Biochemist: The target is an ArnR1-like winged helix-turn-helix domain-containing protein from Candidatus Bathyarchaeota: MGKHRSRLKILANILSVVSANDGAKKTQIMYQAYLSYKLLVQYLKDVTEAGLVTCGSENCYKLTTKGKAFLVKFSEYNKSYAGVNKQLNYVEEQRMMLEKMCPTTEITNVEPAALERNINRRTE

The starting nanobody, numbered sequentially along its chain, is: QVQLQESGGGLVQAGGSLRLSCAASGTILKIDAAGWYRQAPGKERELVAGIYSPDDTLYADSVKGRFTISRDNAKNTVYLQMNSLKPEDTAVYYCAVDVYTVTNSDRVEEYWGQGTQVTVSS

Co-folded model of the target and the binder:
């Protein structure tokens, strides 16, 4: 998660850098969005062709209205994603509570595989 | 070259309505997106409403349900219908359009109007 950004997160980072600087040069975007040159060129091509940024004089990138809309929609997407994760965590907690209500009987001193063999030997 | 002419501002009482128009002229191939922004005294300019692709719109939370952005591609004109106006809507309103022009058909260029004052009295 923290080491690998999704494509949408990278796009949002780029647009955020452009927004925060009220126009940003290629090198500012590269450093502030933590991109290699090859990735920077590809992502800038993508956002430019999609009309999310415009390139003014001196190769300075500025957000379009569509670029600003992207950031708002991304924020909404992030909130929805967080909500889904919260529901998943809740379900996992319920599963763990059920397992505590009926725990595996051995788990006193050894790994489960060893316990299962010991139980089988007893019931012999 | 592209120029924008904004109109429709003025003074209105709270609860009233105004319709802003933004007419684009020049060597325009296509308006890709457009937006209305506002700037109140002492505040930064904010996006109020945007329209991108034929039917997709975006609104600031403070105006949702009261303002409607639309466009007429045949007239290269963008509209903002403002209903149920409040004193806090008082601001200079600016139109921005993202266009492909005859001389720059592979990238959008963004053009801005000069602004129109909207004043809502209580």
């Amino acid at each position: 998660m923290g080491k690998h950004r999704s494509r949408l997160k990278i796009l949002a980072n780029i647009l955020s850098v452009v927004s925060a600087n009220d126009g940003a040069k290629k090198t500012q975007i590269m450093y502030q969005a933590y991109l290699s040159y090859k990735l920077l060129v590809q992502y800038l091509k993508d956002v430019t062709e999609a009309g999310l940024v415009t390139c003014g004089s001196e190769n300075c990138y500025k957000l379009t209205t569509k670029g600003k809309a992207f950031l708002v929609k991304f924020s909404e997407y992030n909130k929805s994603y967080a909500g889904v994760n919260k529901q998943l965590n809740y379900v996992e907690e319920q599963r763990m509570m059920l397992e505590k209500m009926c725990p595996t009987t051995e788990i006193t001193n050894v790994e489960p595989a060893a316990l299962e063999r010991n139980i089988n030997r007893r019931t012999e | 070259q592209v120029q924008l002419q904004e109109s429709g501002g003025g003074l209105v009482q709270a609860g009233g309505s105004l319709r802003l128009s933004c007419a684009a002229s020049g060597t325009i191939l296509k308006i890709d997106a457009a937006g209305w922004y506002r700037q109140a005294p002492g505040k930064e300019r904010e996006l109020v409403a945007g329209i991108y692709s034929p039917d997709d719109t975006l609104y600031a939370d403070s105006v949702k349900g009261r303002f409607t952005i639309s466009r007429d591609n045949a007239k290269n004109t963008v509209y903002l219908q403002m209903n149920s106006l409040k004193p806090e809507d008082t601001a200079v309103y600016y139109c921005a359009v993202d266009v492909y022009t005859v001389t720059n058909s592979d990238r959008v260029e963004e053009y801005w109007g000069q602004g129109t004052q909207v004043t809502v009295s209580s």

Structural biologist: Every structure and binding outcome here is computed rather than measured.

Biochemist: Take Asp98Leu, in the binder's CDR3. Is it likely to gain or lose affinity?

Structural biologist: Likely to lose a great deal. Asp98 rests against target Thr64 and hydrogen-bonds to the backbone of Thr65. Leucine is similar in shape but its side chain cannot accept that bond, which may be why no reliable complex emerges. The starting design remains the reference, the best so far.

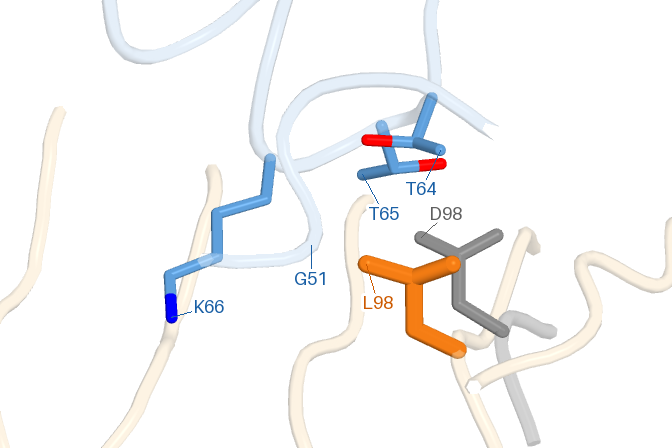
Asp98Leu beside target Thr64, Thr65 and Lys66, with the old side chain gray, the new one orange and target residues blue. Dashes in these pictures mark polar contacts in a single prediction; some don't hold up in repeat predictions, and the text doesn't count them.

Biochemist: Does Asp98Phe improve complementarity?

Structural biologist: No, predicted binding is far worse, again without a trustworthy placement. The ring offers more surface for packing, but I suspect that cannot make up for the missing bond to the target's Thr65 backbone.

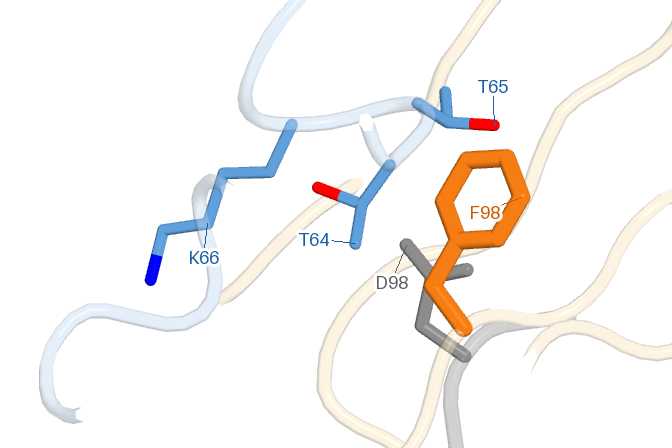
Asp98Phe laid onto the reference pose, near target Thr64, Thr65 and Lys66.

Biochemist: If I introduce Arg107Gln, further along CDR3, does binding go down?

Structural biologist: No, it is predicted to go up. Arginine only lies against target Thr48. Glutamine keeps that contact, reaches Cys55 and hydrogen-bonds to its backbone, so a shorter, neutral amide seems to suit this strand. Elsewhere, binder Ala33 meets target Lys66, binder Tyr37 settles against Thr65, and binder Lys64 forms a salt bridge with Glu76. This becomes the reference.

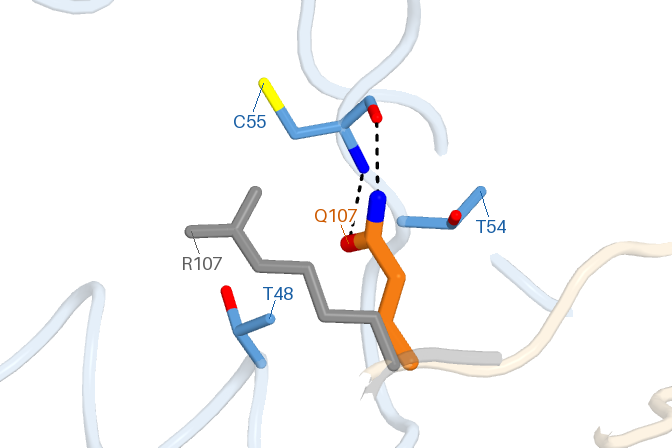
Arg107Gln with target Thr48, Thr54 and Cys55.

Biochemist: How is Ala96Pro, at the base of CDR3, likely to affect affinity?

Structural biologist: Expect a large loss. Either residue only grazes target Thr65, but the surroundings shift. Binder Tyr37 loses its hydrogen bond and packing with Thr65, and the salt bridge to target Glu76 breaks. New contacts from binder Leu47, Asp98 and Val108 do not compensate. Proline may distort the backbone supporting the loop.

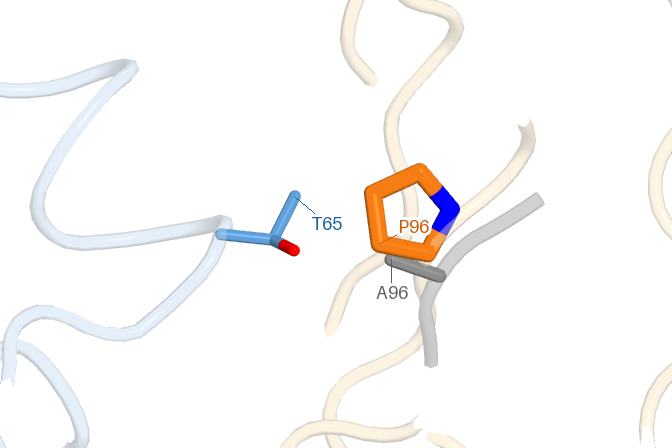
Ala96Pro beside target Thr65.

Biochemist: Does Ala33Ile, in CDR1, make for a better fit?

Structural biologist: No, modelled binding worsens sharply. Alanine's methyl group sits against target Lys66, whereas the isoleucine variant has no dependable binding mode. There is probably too little room for a larger, branched side chain.

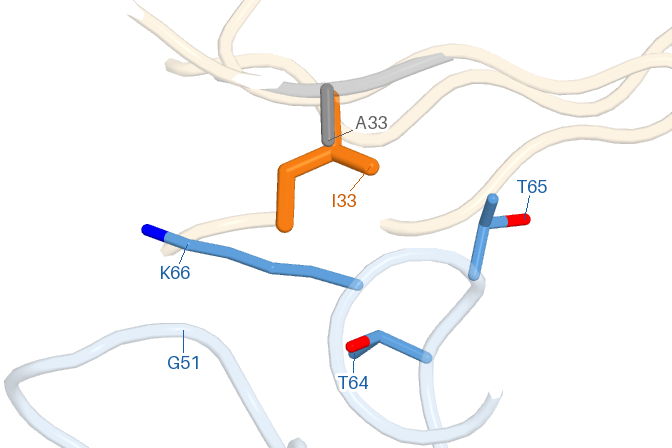
Ala33Ile laid onto the reference pose, near target Thr64, Thr65 and Lys66.

Biochemist: Does binding drop if I introduce Glu110Ser in CDR3?

Structural biologist: No, it is predicted to hold about steady. Glutamate contacts target Thr64 and hydrogen-bonds to Thr65, including its backbone. Serine only brushes Thr54 and Thr64, and binder Tyr37 stops packing against Thr65. Those losses cost surprisingly little, so the glutamate's bonds appear dispensable. With no gain, though, the reference keeps Glu110.

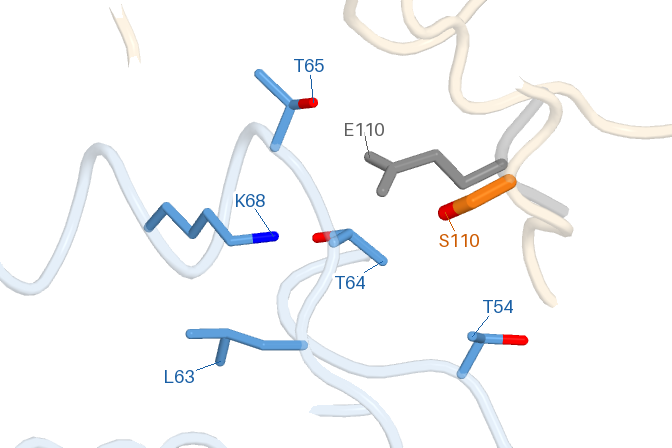
Glu110Ser with target Thr54, Thr64 and Thr65.

Biochemist: Back at binder position 98, would Asp98Pro gain or lose affinity?

Structural biologist: It would probably lose heavily. In the current reference, aspartate nestles against target Thr64 and Thr65 and bonds to the backbone of both Thr65 and Lys66. Proline's ring cannot supply those bonds and also constrains the loop. The variant cannot be placed with confidence.

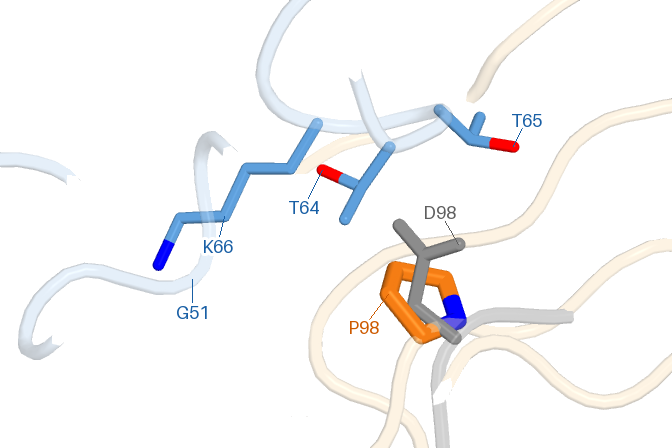
Asp98Pro near target Thr64, Thr65 and Lys66.

Biochemist: Does Asp98Arg complement that site better?

Structural biologist: No, computed binding is much worse, with no convincing pose. Target Thr65 and Lys66 begin a helix, where exposed backbone NH groups typically welcome a carboxylate. Arginine is long, positive and a hydrogen-bond donor. All four replacements remove a short acceptor, which is plausibly their shared problem.

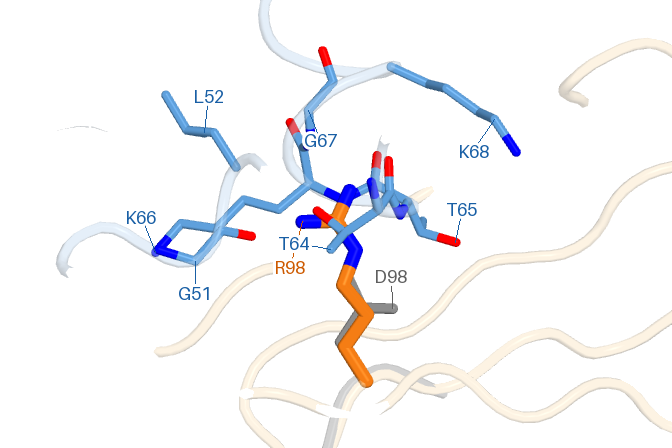
Asp98Arg laid onto the reference pose, near target Thr64, Thr65, Lys66 and Lys68.

Biochemist: And if I put Tyr52Lys into CDR2, does binding go down?

Structural biologist: Yes, it drops steeply in the prediction, and the docking becomes uncertain. Tyrosine lies against target Lys66 and Ala69. Lysine gives up that broad aromatic surface and brings positive charge toward a helix already rich in lysines. Either could contribute.

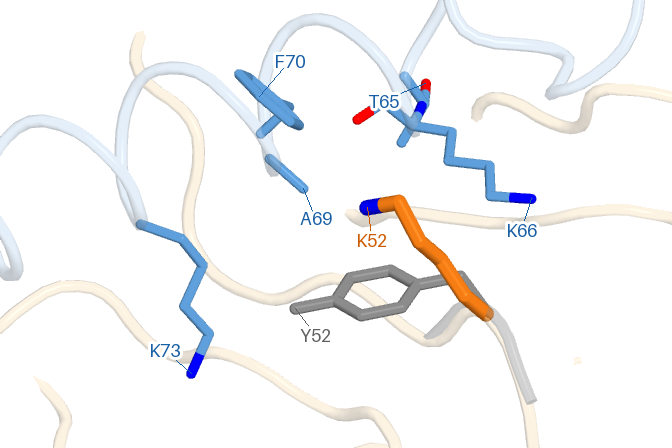
Tyr52Lys laid onto the reference pose, near target Lys66, Ala69 and Lys73.

Biochemist: What would you expect of affinity with Asp32Pro, in CDR1?

Structural biologist: A large predicted loss. Aspartate forms a salt bridge with target Lys66, while proline makes no consistent contact with the target. Binder Tyr52 also loses its hold on that lysine. The missing charge is a likely cause, though proline could be reshaping the loop too.

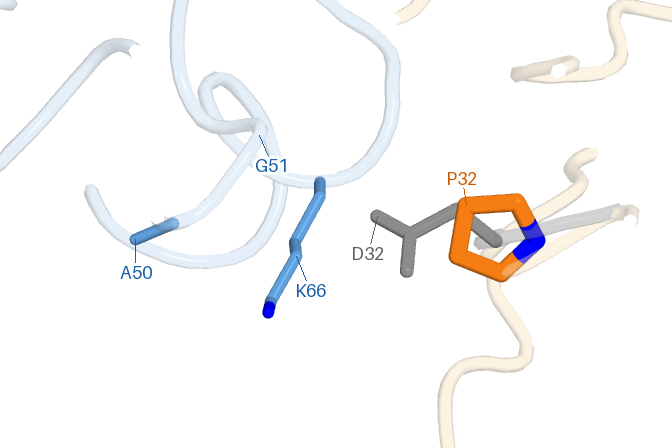
Asp32Pro with target Ala50, Gly51 and Lys66.

Biochemist: Does Leu58Val, in CDR2, improve the fit?

Structural biologist: Yes, predicted binding improves. Both side chains touch target Ala69, Val72 and Lys73, so the contacts alone do not explain it. Perhaps the more compact valine sits more comfortably against the helix while keeping the patch hydrophobic. It joins Gln107 in the new reference.

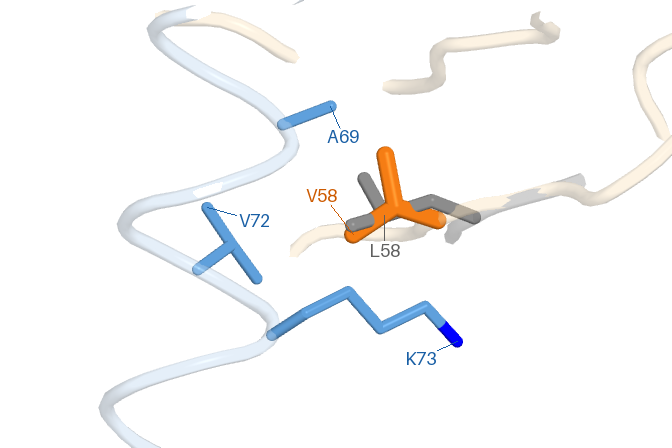
Leu58Val against target Ala69, Val72 and Lys73.

Biochemist: If I add Val108Phe in CDR3, does binding fall?

Structural biologist: Yes, the modelled drop is large. Val108 uses its backbone to hydrogen-bond with target Thr54. Phenylalanine leans on Gly51 instead, and that bond disappears, along with the one from binder Gln107 to the Cys55 backbone. The bulky ring seems to pull this stretch away from the target's strand.

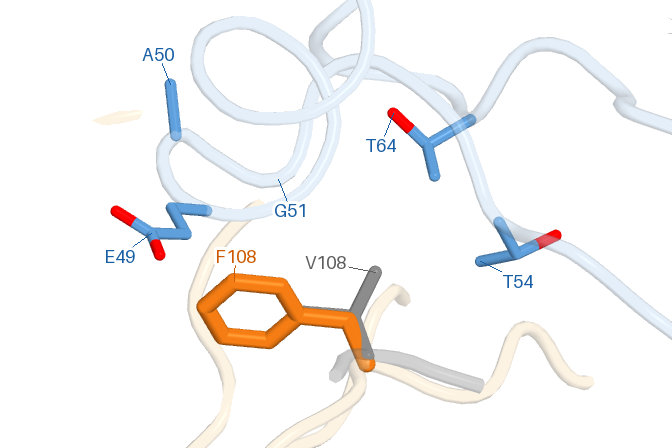
Val108Phe with target Gly51, Thr54 and Thr64.

Biochemist: Is Ala34Met, in CDR1, likely to gain or lose affinity?

Structural biologist: Likely neither; affinity probably holds. Methionine, like alanine, scarcely reaches target Thr65, suggesting that the extra length points away from the interface. Binder Val108 picks up contact with Thr64, while Tyr37 loses its packing on Thr65. The reference retains alanine.

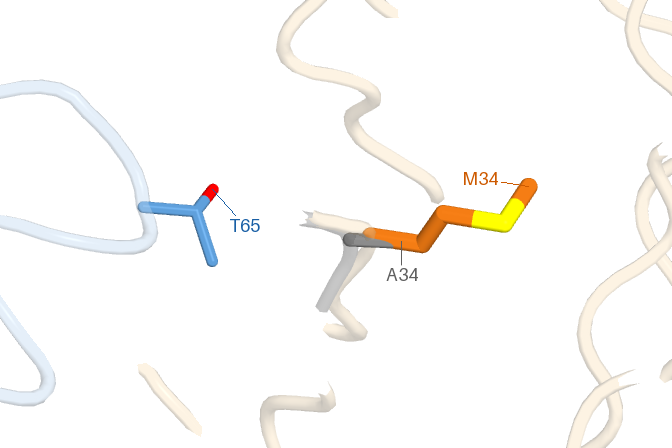
Ala34Met near target Thr65.

Biochemist: Does the neighboring Gly35Leu improve complementarity?

Structural biologist: No, predicted binding is far weaker, and no credible arrangement results. Glycine makes only glancing contact with target Thr65, but having no side chain may be what lets that threonine come close. Leucine would plausibly crowd it.

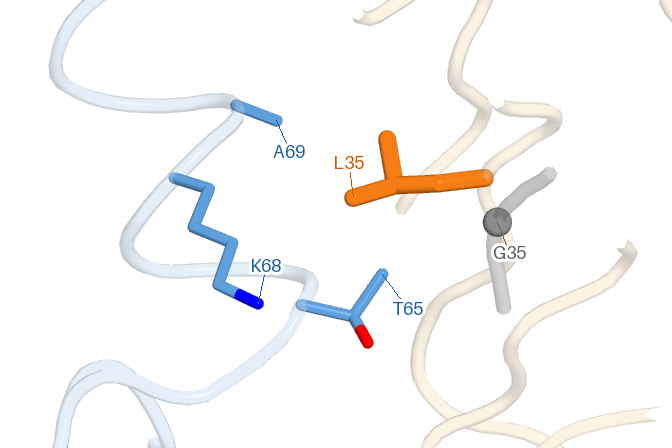
Gly35Leu laid onto the reference pose, near target Thr65, Lys68 and Ala69.

Biochemist: If I introduce Gly35Ser instead, does binding go down?

Structural biologist: Yes, it is predicted to fall a long way. Serine does pack against target Thr65 and hydrogen-bond to it, and binder Asp98 gains a bond to Thr64. But binder Tyr37 loses its packing on Thr65 and its bond to Lys68, while binder Leu47 moves from Lys68 to Ala69 and Val72. Even a small side chain here appears to shift how the helix sits.

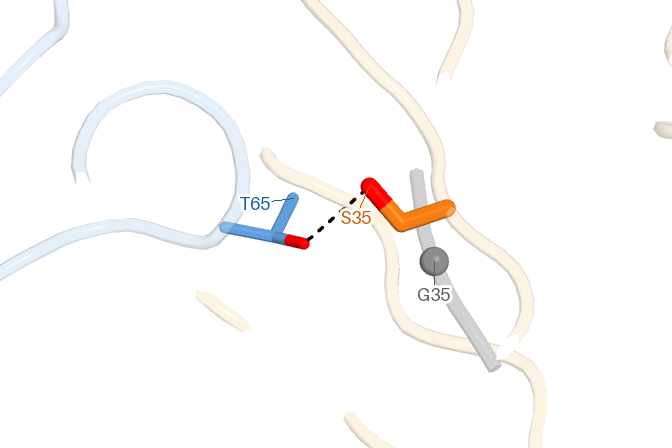
Gly35Ser beside target Thr65.

Biochemist: Which design comes out best overall?

Structural biologist: The Leu58Val/Arg107Gln variant, which is predicted to bind better than the starting nanobody, with moderate confidence in its interface: QVQLQESGGGLVQAGGSLRLSCAASGTILKIDAAGWYRQAPGKERELVAGIYSPDDTVYADSVKGRFTISRDNAKNTVYLQMNSLKPEDTAVYYCAVDVYTVTNSDQVEEYWGQGTQVTVSS

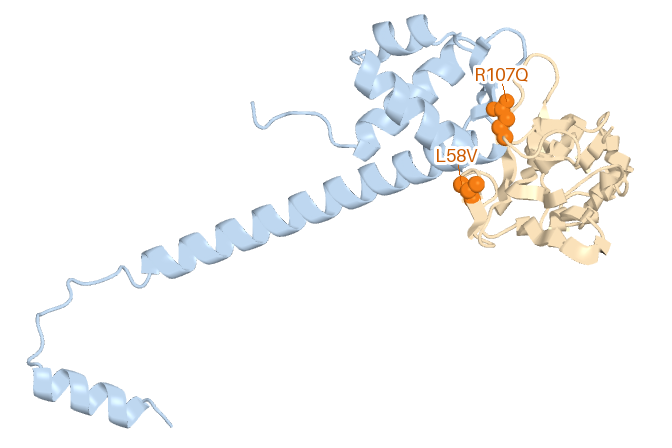
The final complex, with the target pale blue, the binder pale orange and the side chains of Val58 and Gln107 as orange spheres.

Biochemist: So what does this target want from a binder?

Structural biologist: The predictions favor a close fit around its Thr64, Thr65 and Lys66. On the binder, that means a short carboxylate at 98 for the exposed backbone, an acid at 32 for Lys66, an aromatic ring at 52, a small residue at 33 and glycine at 35.

Further along the target helix, they favor compact, hydrophobic Val58 against Ala69, Val72 and Lys73. Binder Tyr37 bonds to Thr65 and Lys68, and binder Lys64 pairs with Glu76, though neither is tested directly. At the target's strand, they favor neutral Gln107 for the Cys55 backbone and a modest side chain at 108 that preserves the bond to Thr54. Binder positions 34 and 110 each tolerate the replacement tried.

They argue against added bulk at 33, 35 or 108, positive charge at 52 or 98, hydrophobic replacements at 98, and proline at 32, 96 or 98. A new hydrogen bond is no guarantee of better predicted binding when it comes at the expense of the surrounding fit.